The target is a CRM domain-containing protein, with the sequence: MLTSKQRAFLKSEAHSLKPIVQIGKNGLNDQIKTSVRNALDARELIKVTLLQNTDEDIHEVAEILEDEIGLETVLKIGRILILYKESSRKDNRKLSVKVKAI

The starting nanobody, numbered sequentially like the target, is: DVQLQASGGGSVQAGGSLRLSCVASQNVFSFTRIGWYRQVPGSQRERVALIKGDELEYAGSVEGRFTISRDNAKNSIYLQMNNLKPEDSAVYYCRAYRSQTYWGQGTQVTVSS

This is the structural model for those sequences.
């Protein structure tokens, strides 16, 4: 569970991120979840966008991803999710090292 | 391939009750999340009730007045709405999730003062 300070740090780090996972008309599915898992394992902090052609509820998507992947939702606004998870690969744990030091 | 058919909407005066039904083309216990949402024009869909495993959740605005349930024998999901208020007027959508999301087509609820 992220503290308020850790969450604020991650929000600041996320400011310049570009979306790398998009949820469209096919909604949240196994392919999207695999993309989220892989992106978090590589980058630890990602931006996911719900496209206008999706009927997915952003709150439900966040809950499902939290439950199934074990990630943290840093920010949920409009059609944008900012998601965080410590990488399972030691070589990729650059952001999470900073987060834990806070 | 999952189909959800929502029904039970209608017009009612404030204080009245309605029961919404949603018939699924598959066993409703195979879904890990089942819920009801509502939407007024110009707004995002709002979740009003959720079944997740054995847990039930309700939006604060409907807690104590609405009850979500499911019936395996009828492959149905229900929303019992009591003590209805004009602000409950919306199109109500059932939703089911198993690896992906499925939506019903919606049913209109209109509560007049």
């Amino acid at each position: 569970m992220l503290t308020s300070k850790q969450r604020a740090f991650l929000k600041s780090e996320a400011h310049s991120l570009k979306p790398i996972v998009q949820i469209g008309k096919n909604g949240l599915n196994d392919q999207i979840k695999t993309s989220v898992r892989n992106a978090l394992d590589a980058r630890e902090l990602i931006k996911v966008t719900l496209l206008q052609n999706t009927d997915e509820d952003i709150h439900e998507v966040a809950e499902i991803l939290e439950d199934e992947i074990g990630l943290e939702t840093v920010l949920k606004i409009g059609r944008i999710l900012i998601l965080y998870k410590e990488s399972s690969r030691k070589d990729n744990r650059k952001l999470s090292v900073k987060v834990k030091a806070i | 391939d999952v189909q959800l058919q929502a029904s039970g909407g209608g017009s009612v005066q404030a204080g009245g009750s309605l029961r919404l039904s949603c018939v699924a083309s598959q066993n409703v216990f195979s879904f890990t999340r089942i819920g009801w949402y509502r939407q007024v024009p110009g707004s995002q869909r709002e979740r009003v009730a959720l079944i997740k495993g054995d847990e039930l959740e309700y939006a604060g605005s409907v807690e104590g007045r609405f009850t979500i349930s499911r019936d395996n024998a009828k492959n149905s999901i229900y929303l019992q709405m009591n003590n209805l208020k004009p602000e409950d007027s919306a199109v109500y959508y059932c939703r089911a999730y198993r690896s992906q999301t499925y939506w019903g087509q919606g049913t209109q609820v209109t509560v007049s003062s």

All structures and outcomes here come from computational prediction, not from an assay.

Step 1 introduces L50D in CDR2 and R95K in CDR3, and scores below the starting design, which remains the reference. Lys95 keeps the salt bridges of Arg95 to the target's Glu56 and Glu60 but no longer lies against Glu60. Asp50 puts a negative charge beside that glutamate, where leucine made only a glancing contact. The binder's Arg33 and Arg47 also lose their bridges to Glu60, so repulsion is a plausible cause, though neither substitution is tested alone.

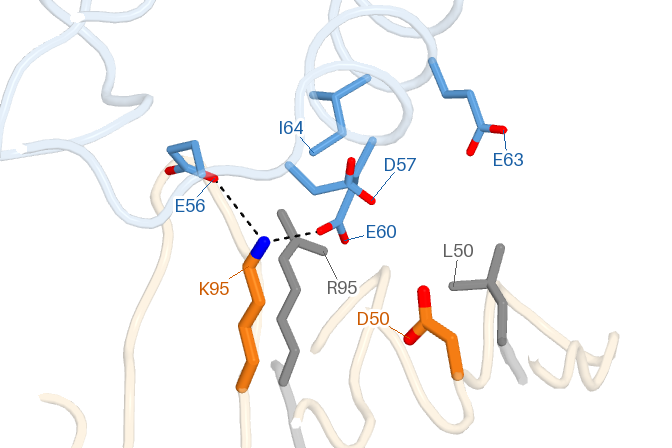
R95K and L50D near target Glu56 and Glu60, with old side chains in gray, new ones in orange and target residues in blue. Here and below, any dashes link polar atoms that lie close in one sampled model; only those that persist from model to model count as bonds in the text.

Step 2 combines R95Y, Y97H and S99E in CDR3, and the modelled interaction gets much stronger. Tyr95 replaces two salt bridges with a hydrogen bond to the target's Glu60, while still resting against it. His97 gives up the tyrosine's bond to target Glu68, retains the contacts with Lys33 and Ile64, and reaches Leu28. Glu99 forms a main-chain hydrogen bond with target Asp30, where serine had a backbone bond to Lys33. Closer packing may underlie the gain, and all three substitutions enter the reference.

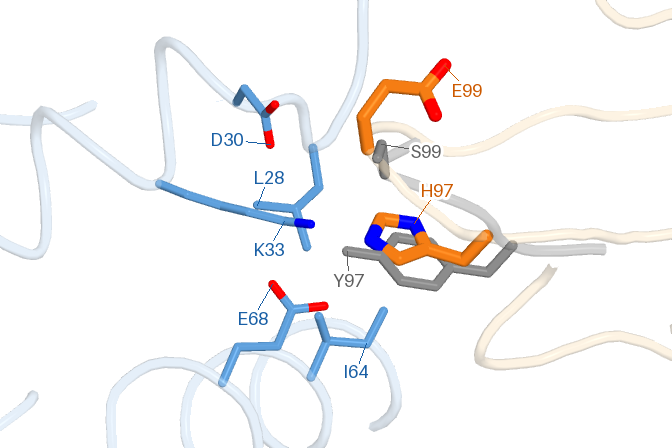
Y97H and S99E with target Leu28, Asp30, Lys33, Ile64 and Glu68.

Step 3, E99R, is predicted to be very harmful. Arginine keeps the main-chain bond to the target's Asp30 and adds packing and a salt bridge there, plus a backbone bond to Lys33. Elsewhere, the binder's Tyr37 loses its hydrogen bond to target Asp57, and its Arg33 stops packing against Glu60. An attractive local charge pair apparently need not benefit the whole interface.

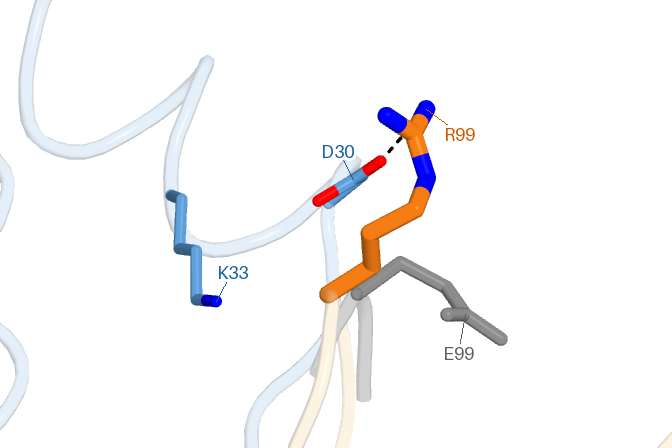
E99R beside target Asp30 and Lys33.

In step 4, K52A with R98I scores far below the reference. Lys52 in CDR2 had formed a salt bridge with the target's Glu63, which alanine cannot do, and Arg98 in CDR3 had a backbone hydrogen bond to target Lys33. The variant has no reliable modelled placement, so the cost cannot be divided between the substitutions.

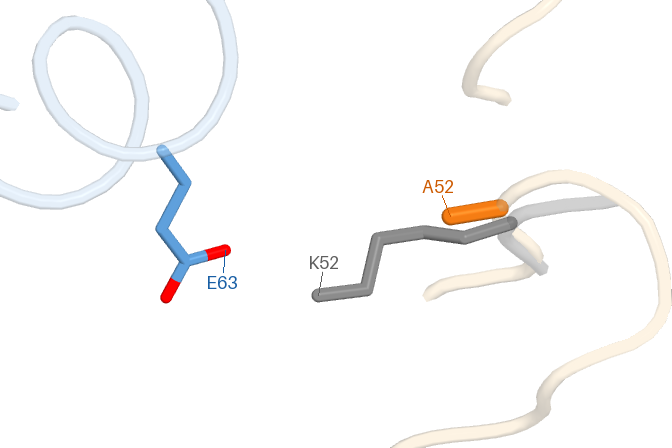
K52A, superimposed on the reference pose, near target Glu63.

Step 5 pairs L50F with E99L, and the predicted effect is negative. Phe50 only grazes the target's Glu60, as leucine did. Leu99 preserves the main-chain bond to target Asp30 and adds a backbone bond to Lys33. The framework's Arg47 gains contacts with target Asp57, His59 and Glu60, but Tyr95 loses its hydrogen bond to Glu60, which may outweigh them.

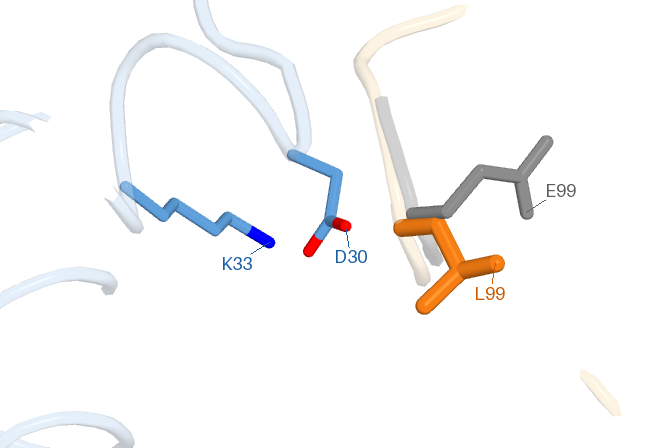
E99L with target Asp30 and Lys33.

With L50Q alone, in step 6, the modelled interaction gets much weaker. Glutamine brushes the target's Glu60 and Glu63 without forming a hydrogen bond. The binder's Lys52 gains a bridge to target Asp67, but its Arg45 loses hold of Asp55 and its Arg33 packs less against Glu60. Leucine may help seat these neighbours despite its own slight contact.

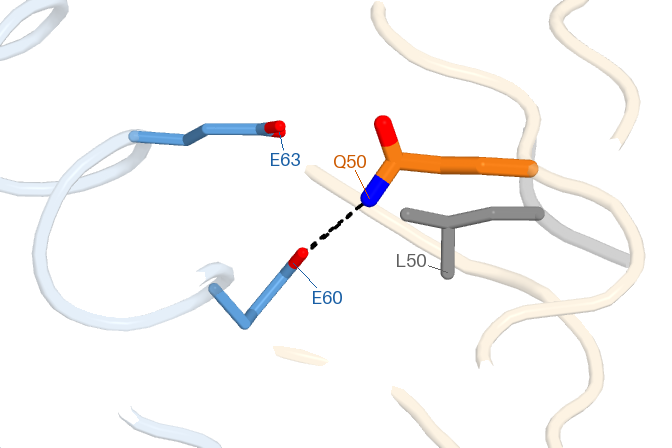
L50Q near target Glu60 and Glu63.

Step 7 makes Y95R and H97F, which together are predicted to impair binding severely. Both tyrosine's hydroxyl, bonded to the target's Glu60, and histidine's polar ring, bonded to target Lys33, are removed. Phenylalanine offers no equivalent hydrogen-bonding group, but the modelled complex is too uncertain to reveal the new contacts.

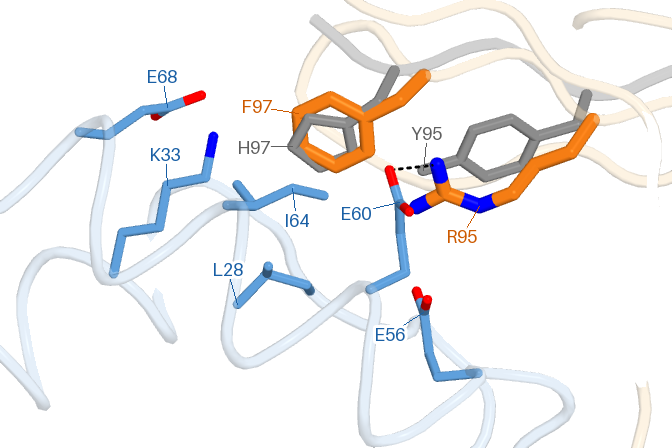
H97F and Y95R among target Leu28, Lys33, Glu56, Glu60 and Ile64.

For step 8, K52W, Y95V and E99D, the predicted effect is strongly negative. Tryptophan cannot reproduce the lysine's salt bridge to target Glu63, valine cannot make the tyrosine's hydrogen bond to Glu60, and aspartate shortens the side chain beside Asp30. No dependable arrangement emerges, leaving their individual roles unresolved.

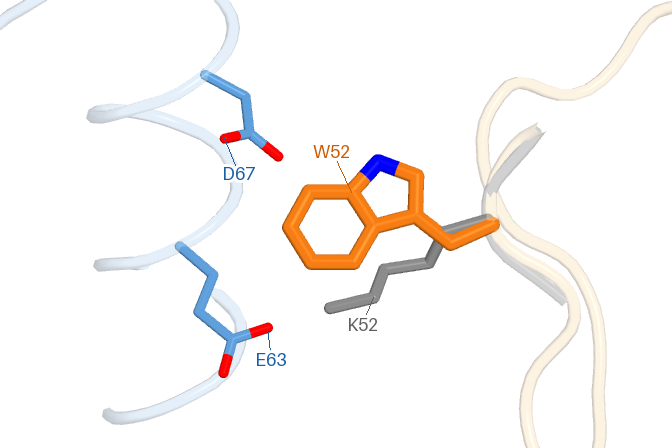
K52W, overlaid on the reference pose, near target Glu63 and Asp67.

Step 9 applies Y95R by itself and scores well below the reference. Arginine restores the original salt bridges to the target's Glu56 and Glu60, yet the binder's Tyr37 loses contact with Asp57 and its Arg33 no longer packs against Glu60. Tyrosine thus seems to suit its surroundings better than a complementary charge does. Since this variant can still be placed on the target, H97F probably added to the uncertainty in step 7.

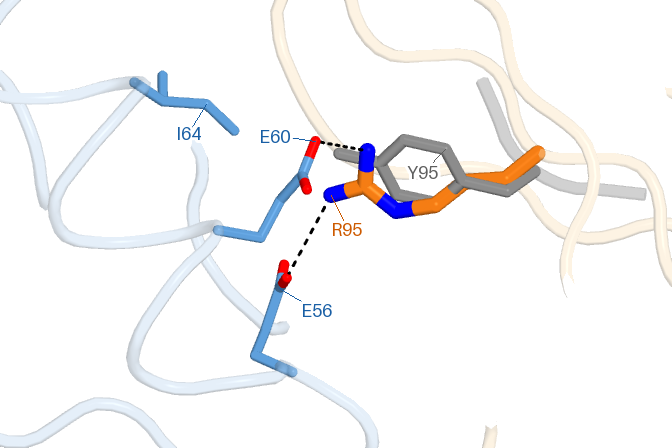
Y95R with target Glu56, Glu60 and Ile64.

Step 10 couples R33K in CDR1 with Y95D and is predicted to be highly harmful. The binder's Arg33 had bridged the target's Glu60, Glu63 and Asp67 while lying against Ile64. Lysine keeps the charge but lacks the broad guanidinium group, and Asp95 would bring a like charge toward Glu60. Either could matter, as the model settles on no clear binding mode.

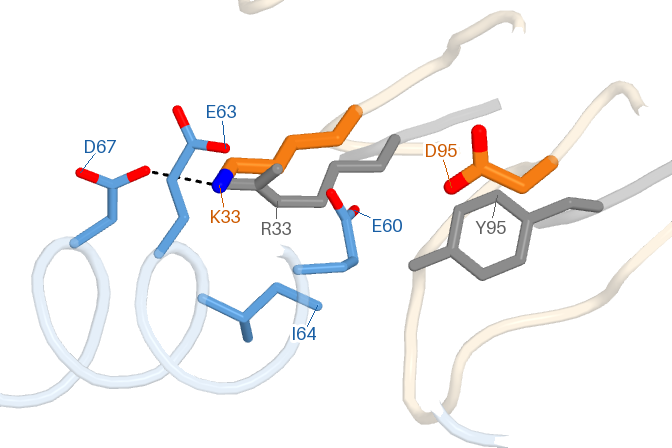
R33K and Y95D near target Glu60, Glu63, Ile64 and Asp67.

R33D, H97D and T101F, in step 11, leave the modelled interaction far weaker. Asp33 reverses the charge facing the target's acidic helix, and Asp97 removes the ring that rested on target Leu28 and Ile64. Phe101 lacks the hydroxyl of Thr101, which had bonded to target Glu56. Repulsion and lost packing are likely, but there is no trustworthy complex to confirm them.

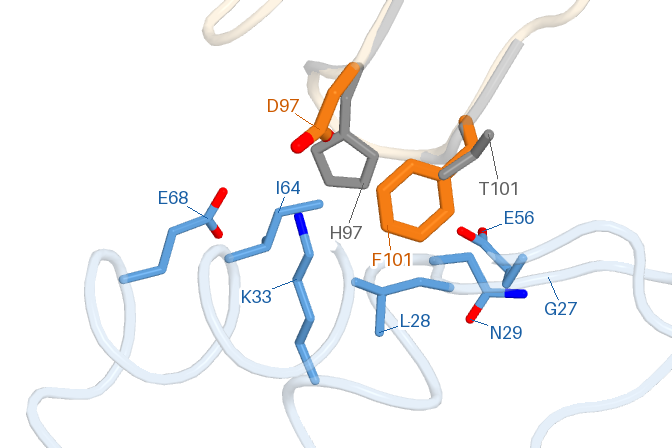
T101F and H97D, laid onto the reference pose, near target Leu28, Lys33, Glu56 and Ile64.

Step 12 brings T32H, K52H and Q100Y, with a large negative predicted effect. Thr32 in CDR1 had only skimmed the target's Glu68, Lys52 had paired with Glu63, and Gln100 in CDR3 had rested on Asn29. Histidine, mostly neutral, is probably a poor replacement for lysine, although the variant's placement is too doubtful to show this.

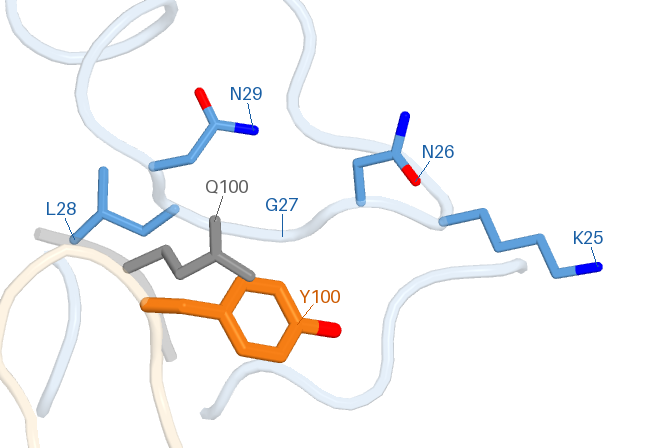
Q100Y beside the target segment from Lys25 to Asn29.

Step 13, comprising L50Y, K52R and Q100Y, scores far below the reference. Arg52 preserves the positive charge that met target Glu63, while the tyrosines add bulk at positions that faced target Glu60 and Asn29. Again no convincing complex forms. Q100Y is shared with step 12, which makes it suspect without isolating it.

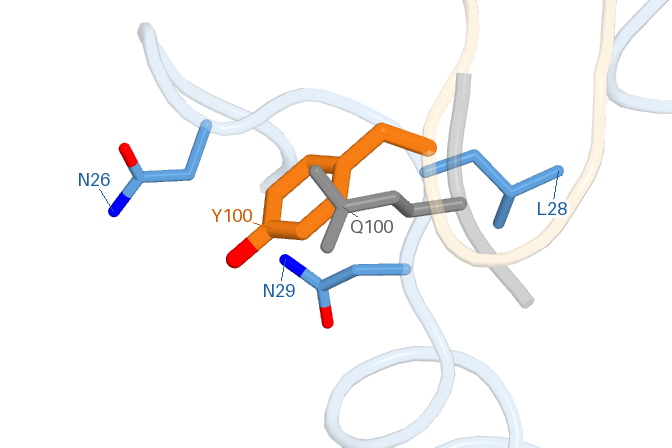
Q100Y near target Asn26, Leu28 and Asn29.

In step 14, E99N is predicted to impair binding markedly. The main-chain bond to the target's Asp30 survives, but the binder's Tyr37 loses its bond to Asp57, as it did with E99R. Glutamate may help orient the binder, though the local contacts do not explain its advantage.

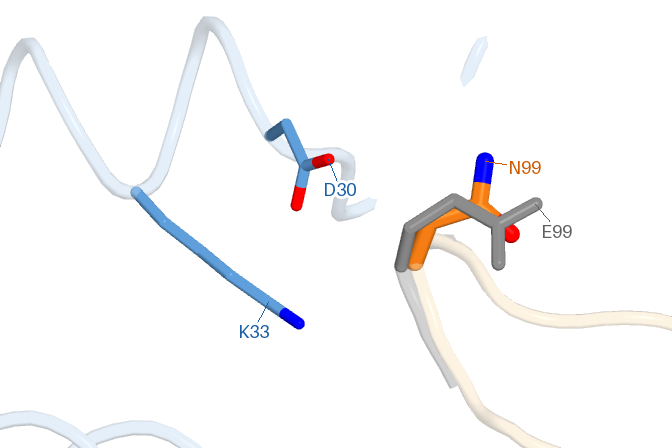
E99N with target Asp30 and Lys33.

Step 15, F29N in CDR1, is predicted to be helpful and becomes the reference. Neither phenylalanine nor asparagine touches the target consistently, so contacts do not account for the gain. An indirect effect on the loop's shape is possible.

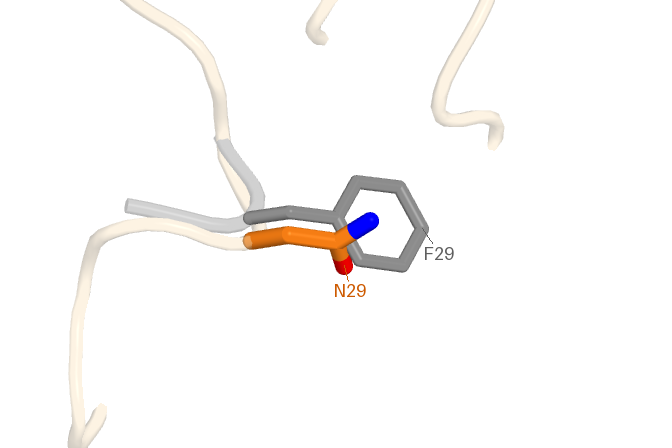
F29N, with no target residue near enough to be drawn.

Step 16 adds E55K and Q100E, scores above the reference, and is kept. Position 55 in CDR2 makes no stable contact before or after, and Glu100 rests on the target's Asn29 as glutamine did. The binder's Leu50 now packs against target Glu60, although its Glu57 also approaches that like charge and its Arg47 loses a bridge to Glu63. Lys55 may suit the acidic surface from a distance, but the two substitutions are not separated.

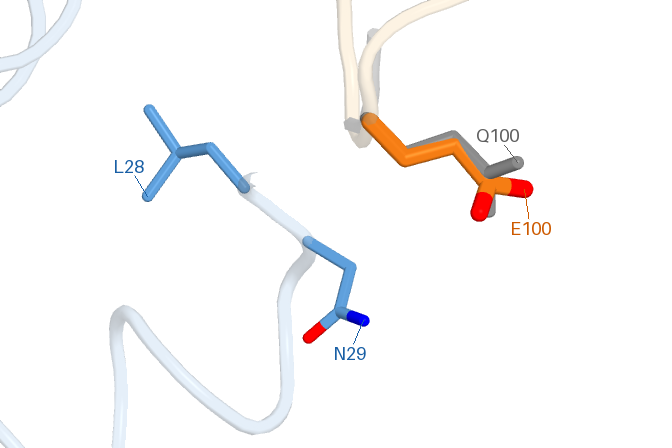
Q100E beside target Leu28 and Asn29.

The best design carries F29N, E55K, R95Y, Y97H, S99E and Q100E, and scores far above the start, with a confidently predicted interface. Its sequence is: DVQLQASGGGSVQAGGSLRLSCVASQNVNSFTRIGWYRQVPGSQRERVALIKGDKLEYAGSVEGRFTISRDNAKNSIYLQMNNLKPEDSAVYYCYAHREETYWGQGTQVTVSS

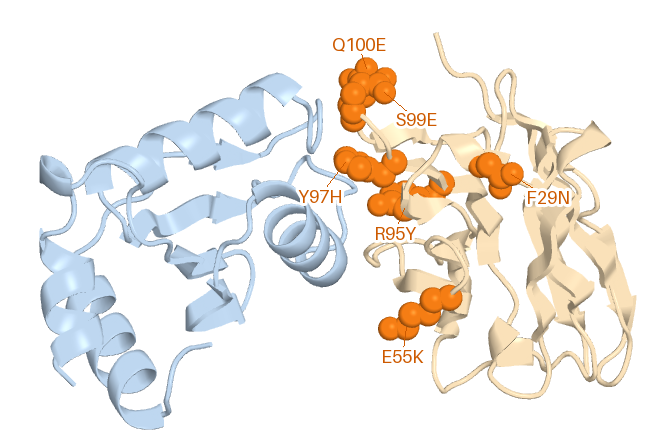
The final complex, with the target in pale blue, the binder in pale orange and side chains that differ from the start as orange spheres.

Against this target, the predictions favor positive side chains at binder positions 33 and 52, facing the acidic helix that carries Glu60, Glu63 and Asp67. The framework's Tyr37, Arg45 and Trp103 engage the target's Asp55 and Asp57. In CDR3, His97 provides a polar ring against target Leu28, Ile64 and Lys33, while residues 98 to 101 follow the surface around Leu28 to Lys33, largely through backbone bonds, with Thr101 also bonding to Glu56. Leucine is preferred at binder position 50, glutamate at 99 and tyrosine at 95, although Tyr95's contact with target Glu60 is not evident in the final model.

The predictions disfavor glutamine at 50, arginine at 95, and arginine or asparagine at 99. Evidence from combined substitutions also argues against acids at 33, 50, 95 or 97, replacement of Lys52, and tyrosine at 100. Extra salt bridges are best judged by whether the surrounding contacts survive.